Student: A tryptophan on one strand of the target, an acetyltransferase of the GNAT family, pairs backbone to backbone with the tail of a 68-residue minibinder.

The target is: MSTRPDAGPPPRPRPGPRLRPAVPGDAEALAHLHLDVWEDAYTGLMPTHVLTERRRAADARVEQWRHILTQRAAAGVDPDPVLLAEDASGLLGFGSALPRRDADEDLPPVELTALYVRARCWGTGLGHRLLVAALGDRAAYLWVLAGNGRAIGFYGRQGFALDGAVDDSDPHGRHLRMVRR

The starting binder is: GRLEREERIFDSPLEVQEDFFEVVAALDFASEGAREAALELLEEIIRERDPEGLYRFFRKYIYFRHVV

Modelled complex:
Amino acid sequence: MSTRPDAGPPPRPRPGPRLRPAVPGDAEALAHLHLDVWEDAYTGLMPTHVLTERRRAADARVEQWRHILTQRAAAGVDPDPVLLAEDASGLLGFGSALPRRDADEDLPPVELTALYVRARCWGTGLGHRLLVAALGDRAAYLWVLAGNGRAIGFYGRQGFALDGAVDDSDPHGRHLRMVRR
Amino acid sequence: GRLEREERIFDSPLEVQEDFFEVVAALDFASEGAREAALELLEEIIRERDPEGLYRFFRKYIYFRHVV
């Protein structure tokens, strides 16, 4: 039996995911979220053994996250924290940006380095919320796996466009650059 | 002040520095030669206490490179 105190009235607001800066204590949860999203996004786009090997190295991923988050906390002048999204079920996604790493002076000075969202949250607006929190309306560039049509379509709707640059240095697939001015 | 309470790789105990090398060794690299070159570069950065080199190393190898 359910109680319906507001039957017929406007829909109740439901708590949306919360966005917040990550802290070093988040390292383990972020590592597992990262692995889960890799599997969600890359199954069928990368060989299964790549994803299996990444999962087998989960402890190293936890320590990688701990080092990243500890260094960012220590820097004191890094204005672009790793942002995460969460709800009562746990972490749902994360986003991160850095100053441009590519040597191309014509690129915007900001690189979106990560935007990861659990598959069940695709199409809900969460990716957009994380992007806005990480970049605002700043010009930026990113690298995305060729063949990841879902992601390329998402970034296109956010104002990014392929600029023709290609990176074949990753053994797990060609990556394409997209730029938003 | 704030820096006195923060841990830095250069001033970390040797055990913590060795764990960092193990993290780097476990990352995805294009080849075994690329892994070896990255580890040699990290060793040089630590030996020379090169904070700018360490920052660039973090940006190149530790920070994520591709959106999903």
């Amino acid at each position: 039996m359910s109680t319906r105190p507001d039957a017929g009235p406007p829909p109740r607001p439901r708590p949306g995911p919360r966005l917040r800066p990550a802290v070093p204590g988040d390292a383990e949860a972020l590592a597992h979220l990262h692995l889960d999203v890799w599997e969600d996004a890359y199954t069928g786009l990368m060989p299964t053994h790549v994803l299996t090997e990444r999962r087998r190295a989960a402890d190293a991923r936890v320590e990688q996250w701990r080092h990243i988050l500890t260094q960012r906390a220590a820097a004191g002048v890094d204005p672009d924290p790793v942002l995460l999204a969460e709800d009562a079920s746990g972490l749902l996604g994360f986003g991160s940006a850095l100053p441009r790493r590519d040597a191309d002076e014509d690129l915007p000075p900001v690189e979106l380095t990560a935007l990861y969202v659990r598959a069940r949250c695709w199409g809900t607006g969460l990716g957009h919320r994380l992007l806005v929190a990480a970049l605002g309306d700043r010009a930026a560039y990113l690298w995305v796996l060729a063949g990841n049509g879902r992601a390329i379509g998402f970034y296109g709707r956010q104002g990014f466009a392929l600029d023709g640059a290609v990176d074949d240095s990753d053994p797990h697939g060609r990556h394409l650059r997209m730029v938003r001015r | 002040g704030r820096l006195e309470r923060e841990e830095r790789i250069f001033d970390s105990p040797l055990e913590v520095q060795e764990d960092f090398f193990e993290v780097v060794a476990a990352l995805d690299f294009a080849s075994e030669g690329a892994r070896e070159a990255a580890l040699e570069l990290l060793e040089e950065i630590i030996r020379e206490r090169d904070p700018e080199g360490l920052y660039r190393f973090f940006r190149k190898y530790i920070y994520f490179r591709h959106v999903v």

How are replacements judged?

Tutor: The structures and the changes in binding all come from a predictive model, with nothing measured at the bench. Each design is compared with the template, meaning the best design so far.

Student: What does F64P do in the binder's tail?

Tutor: It ranks better and becomes the template. Phenylalanine lies against target H34, Q64, W65 and I68. Proline touches target W65 and A114 and keeps the backbone hydrogen bond to R101. Its ring may hold the tail in a suitable bend.

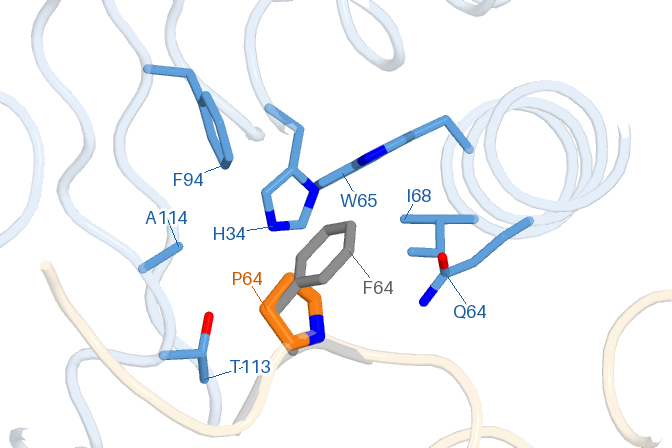
F64P near target H34, W65, I68 and A114, with the old side chain gray, the new one orange and target residues blue. These views use one predicted model apiece and draw its polar contacts as dashes; a bond that most other predictions lack is treated as absent in the text.

Student: And R59W with V67F?

Tutor: The pair ranks far worse, and the model cannot place the binder reliably. In the template, R59 on the fourth helix hydrogen-bonds to the backbone of target P99 and R100, while the tail's V67 nestles among target L112, A114, L142, V144 and Y155. Lost bonds, crowding or both could be responsible.

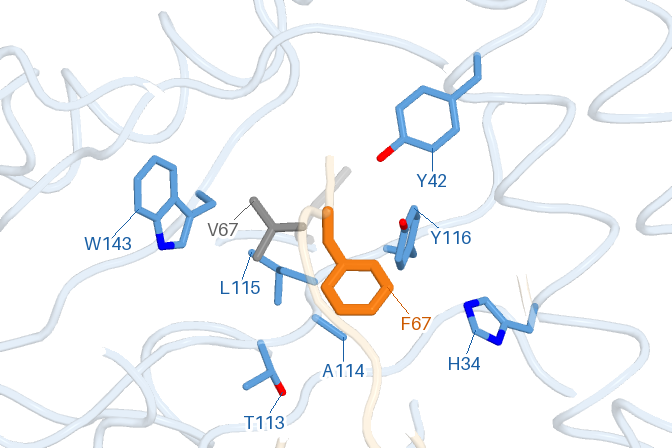
V67F beside target A114, Y116 and W143.

Student: What about V16R, A30P and P64F?

Tutor: Together they are expected to hurt. Binder position 16 still has no stable contact, and 30 still grazes target S169 and P171. Phenylalanine regains target H34 and I68, but it reverses a replacement that helps alone, making it the likeliest cause.

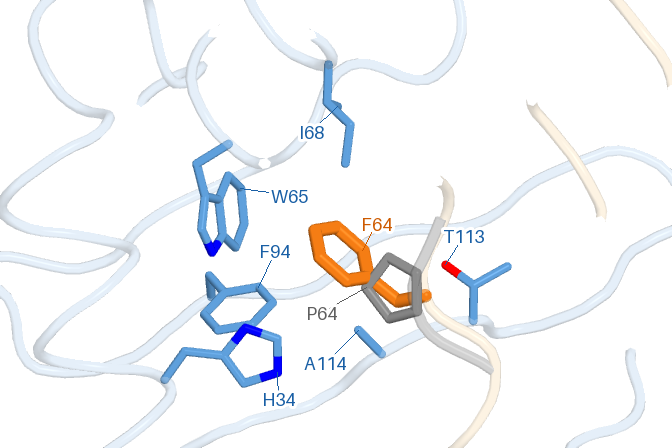
P64F among target H34, W65, I68 and A114.

Student: Does R5A, in the first helix, matter?

Tutor: It is predicted to be neutral, so the template stands. Alanine rests against target Q71, whereas arginine has no lasting partner. An added contact need not improve a design.

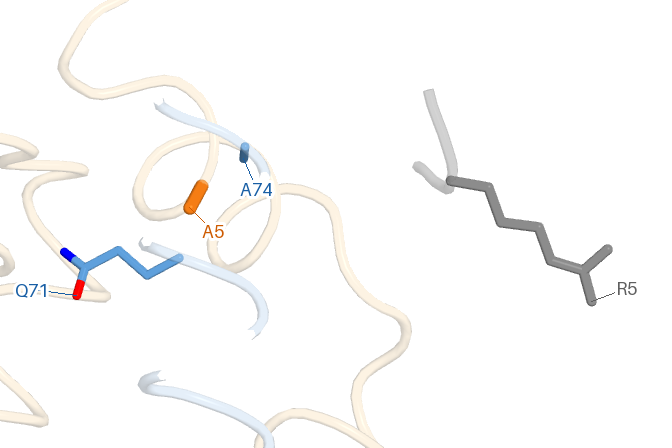
R5A near target Q71 and A74, with the old binder laid onto the new pose.

Student: How does F58R fare, in the fourth helix?

Tutor: It is predicted to be strongly deleterious, leaving no trustworthy binding arrangement. Phenylalanine covers H67, I68 and Q71 on a target helix, and a flexible, charged side chain probably substitutes poorly for that flat, nonpolar ring.

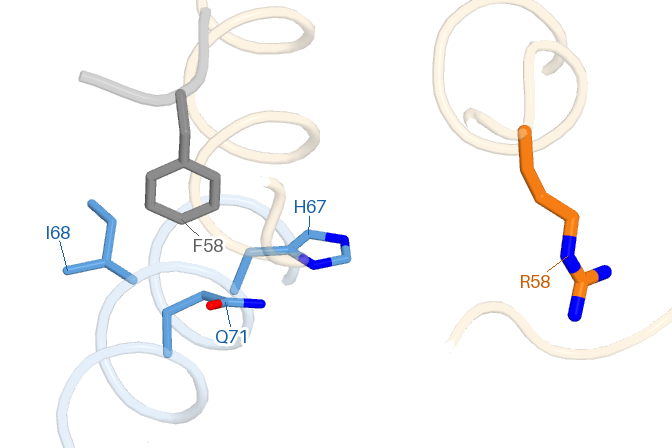
F58R near target H67, I68 and Q71, with the variant laid onto the earlier design's pose.

Student: What comes of E6Y, F20L and E22R?

Tutor: The modelled interface improves, and all three enter the template. Tyrosine adds a light touch on target Q71. On the binder's second helix, leucine keeps phenylalanine's contact with target H67, while arginine loses glutamate's faint contact with A60. No single replacement can take the credit.

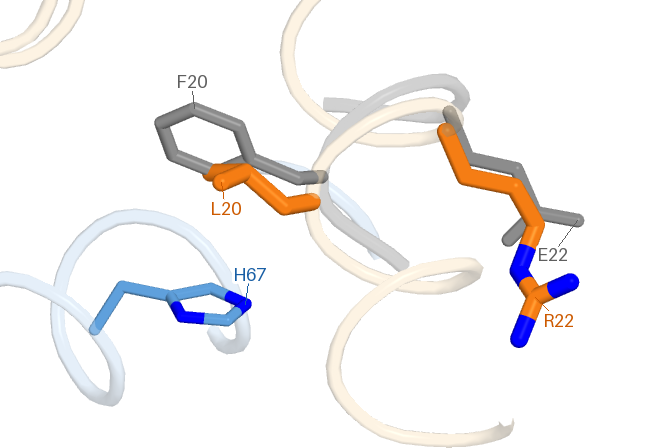
F20L and E22R with target H67.

Student: And D19S, on that second helix?

Tutor: This design ranks far better and is the new template. Aspartate puts a negative charge close to target E63, whereas serine hydrogen-bonds to both E63 and H67. Binder R22 also gains a salt bridge to target E63. Relief of charge repulsion is a plausible explanation.

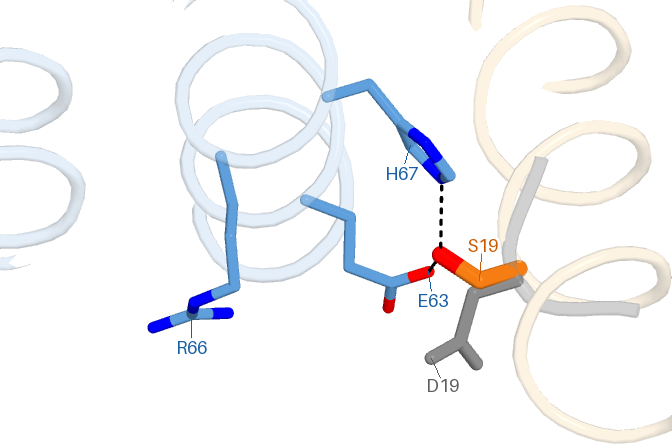
D19S beside target E63, R66 and H67.

Student: What happens with V67Y?

Tutor: The modelled interface deteriorates. Valine occupies its hydrophobic pocket and pairs with the backbone of target W143. Tyrosine loses that pairing and lies against target T113, A114 and Y116, suggesting that it is too large to sit where valine does.

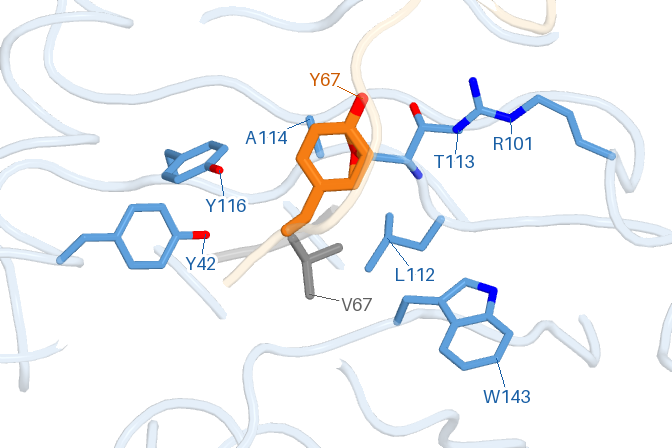
V67Y among target T113, A114, Y116 and W143.

Student: How about R8L, F29W and Y63W?

Tutor: The ranking hardly moves, and none is kept. Binder position 8 still skims target A74, and 29 trades a slight contact with P171 for packing against D170. Tryptophan at 63 retains target I68, R72 and L98 and adds V82, but loses tyrosine's hydrogen bond to R72.

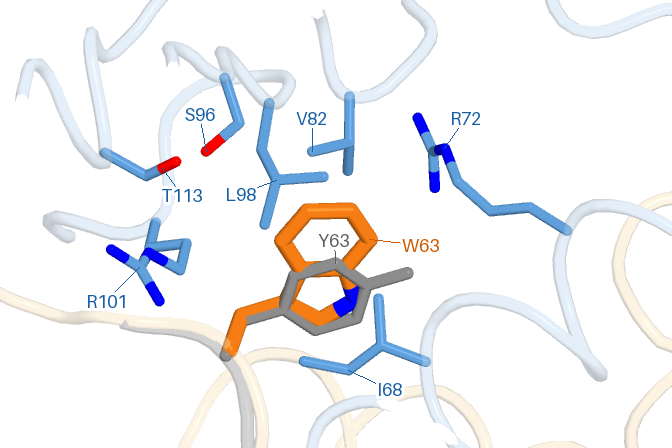
Y63W with target I68, R72, V82 and L98.

Student: And F58Y with V67M?

Tutor: That design is less likely to bind, by the model. Tyrosine preserves the ring's contacts with target H67 and Q71. Methionine loses most of valine's pocket and the pairing with target W143, reaching toward H34, F94 and Y116. That shift makes it the stronger suspect, although it is not tested alone.

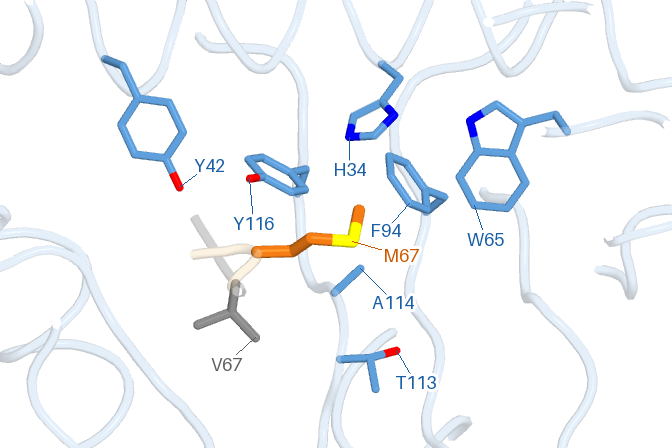
V67M near target H34, F94, A114 and Y116.

Student: What does V16E do?

Tutor: It is expected to make little difference and is not retained. Valine only brushes target H67, while glutamate packs against it and forms a salt bridge with target R66. Binder R65 loses a hydrogen bond to target S169, but whether that offsets the gain is unclear.

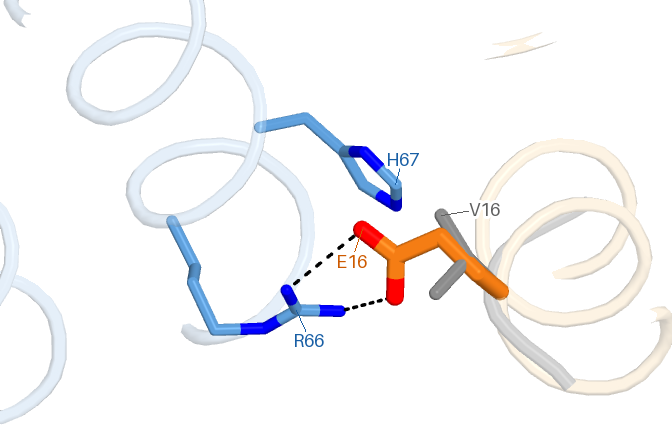
V16E beside target R66 and H67.

Student: What about L20K, A30L and F58V?

Tutor: The modelled interface deteriorates sharply. Lysine gives up leucine's packing against target H67, and binder position 30 loses its faint contacts. Valine at 58 scarcely reaches target H67 and loses Q71. Uncovering this target helix probably matters, though the three effects cannot be separated.

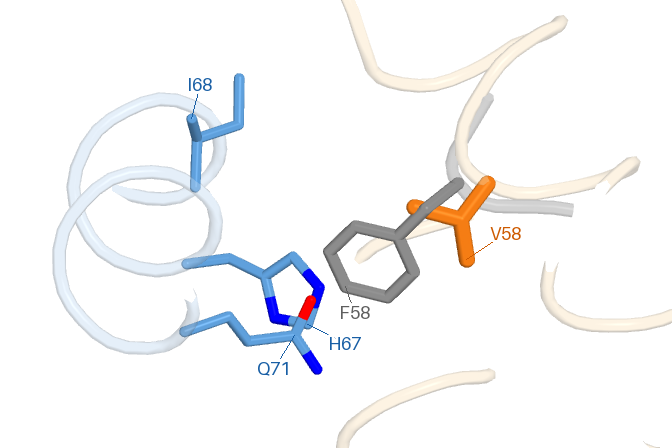
F58V near target H67, I68 and Q71.

Student: How do R5S and I9F fare?

Tutor: They are predicted to be beneficial, and both join the template. Arginine lies against target Q71 and A75; serine hydrogen-bonds to Q71 and fits against A74 and A75. Binder R8 gains a hydrogen bond to the backbone of target A74. Phenylalanine only grazes target H67 and Q71, where isoleucine packs against Q71. The new bonds may help, but the gain belongs to the pair.

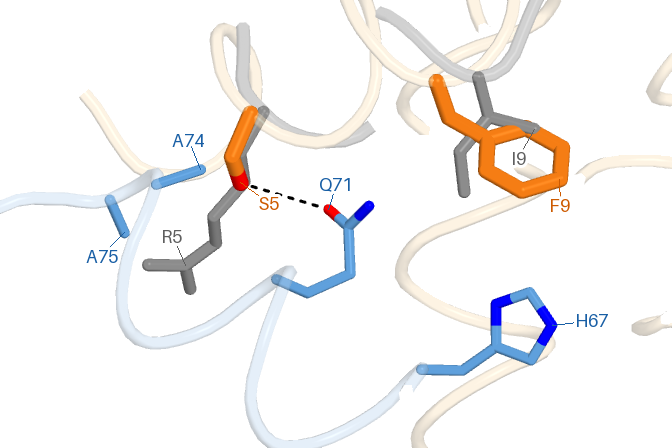
R5S and I9F with target H67, Q71, A74 and A75.

Student: And R22Y?

Tutor: It ranks about the same, so arginine stays. Tyrosine exchanges the salt bridge to target E63 for packing against D59 and A60, which suggests that the bridge is replaceable.

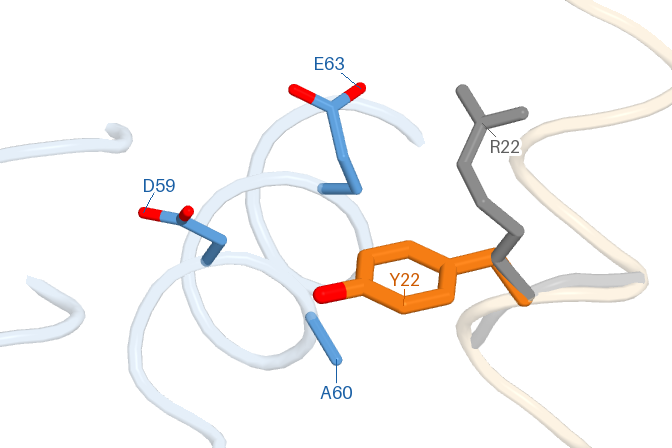
R22Y near target D59, A60 and E63.

Student: What about R65K, in the tail?

Tutor: The prediction is neutral, and the template is unchanged. Arginine sits near the positive charge of target R101. Lysine, also positive, makes only glancing contacts with target R101, E111, T113 and W143. Neither appears to be an anchor.

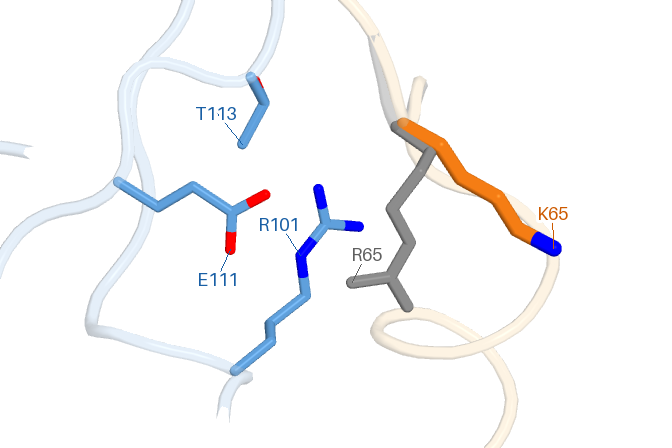
R65K beside target R101, E111 and T113.

Student: And its neighbour, with H66L?

Tutor: That is expected to hurt greatly. Histidine lies against target D170 and H175 and hydrogen-bonds to H175. Leucine keeps the backbone bond to target Y116 and touches W143, V144 and H175, but its side chain cannot hydrogen-bond. Nonpolar packing seems a poor substitute here.

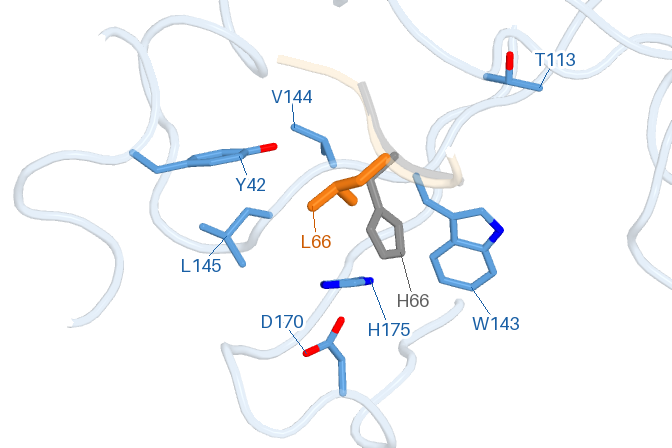
H66L among target W143, V144, D170 and H175.

Student: What does Y63F change?

Tutor: The design is about as likely to bind, by the model, and tyrosine stays. Phenylalanine keeps the contacts with target I68, R72 and L98 without the hydrogen bond to R72, so the hydroxyl looks dispensable.

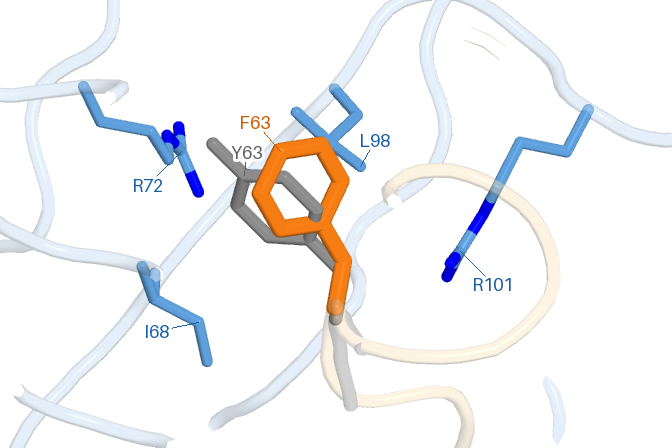
Y63F with target I68, R72 and L98.

Student: And D28A, in the loop after the second helix?

Tutor: It is predicted to be neutral and is not carried forward. Aspartate forms a salt bridge with target R54 and touches H172, while alanine rests on target P171. The contacts do not explain why losing the bridge costs so little.

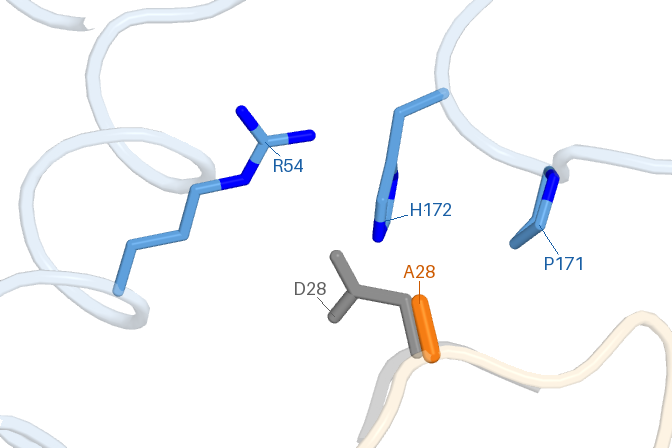
D28A near target R54, P171 and H172.

Student: Which design is best overall?

Tutor: The one carrying R5S, E6Y, I9F, D19S, F20L, E22R and F64P. It ranks far better than the start, and its interface is predicted with confidence.

Its sequence is: GRLESYERFFDSPLEVQESLFRVVAALDFASEGAREAALELLEEIIRERDPEGLYRFFRKYIYPRHVV

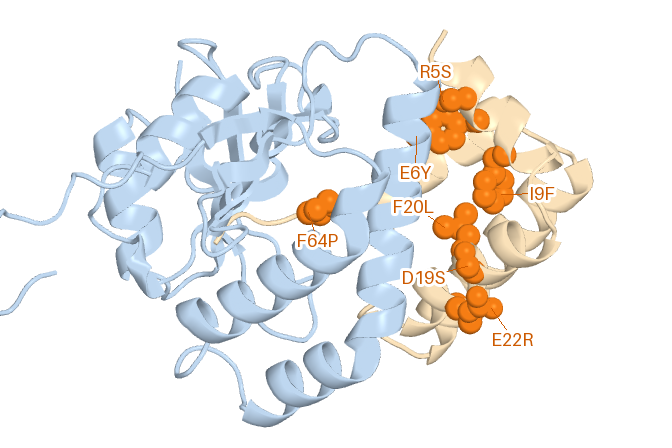
The whole final complex, with the target pale blue, the binder pale orange and side chains that differ from the start as orange spheres.

Student: So what does this target want from a binder?

Tutor: The predictions favor a tail with proline at 64, histidine at 66 to bond with target H175, and a compact valine at 67 paired with target W143. Along the target helix bearing E63, H67 and Q71, they favor a small, uncharged, polar serine at binder position 19 and an aromatic ring at 58. Binder S5, Y6, F9, L20 and R59 also suit the model, though their support comes from combined replacements. Binder positions 16, 22, 28 and 65 show some tolerance, and 63 accepts other aromatic rings.

The predictions argue against a negative charge at binder position 19, arginine at 58, leucine at 66 and larger side chains at 67.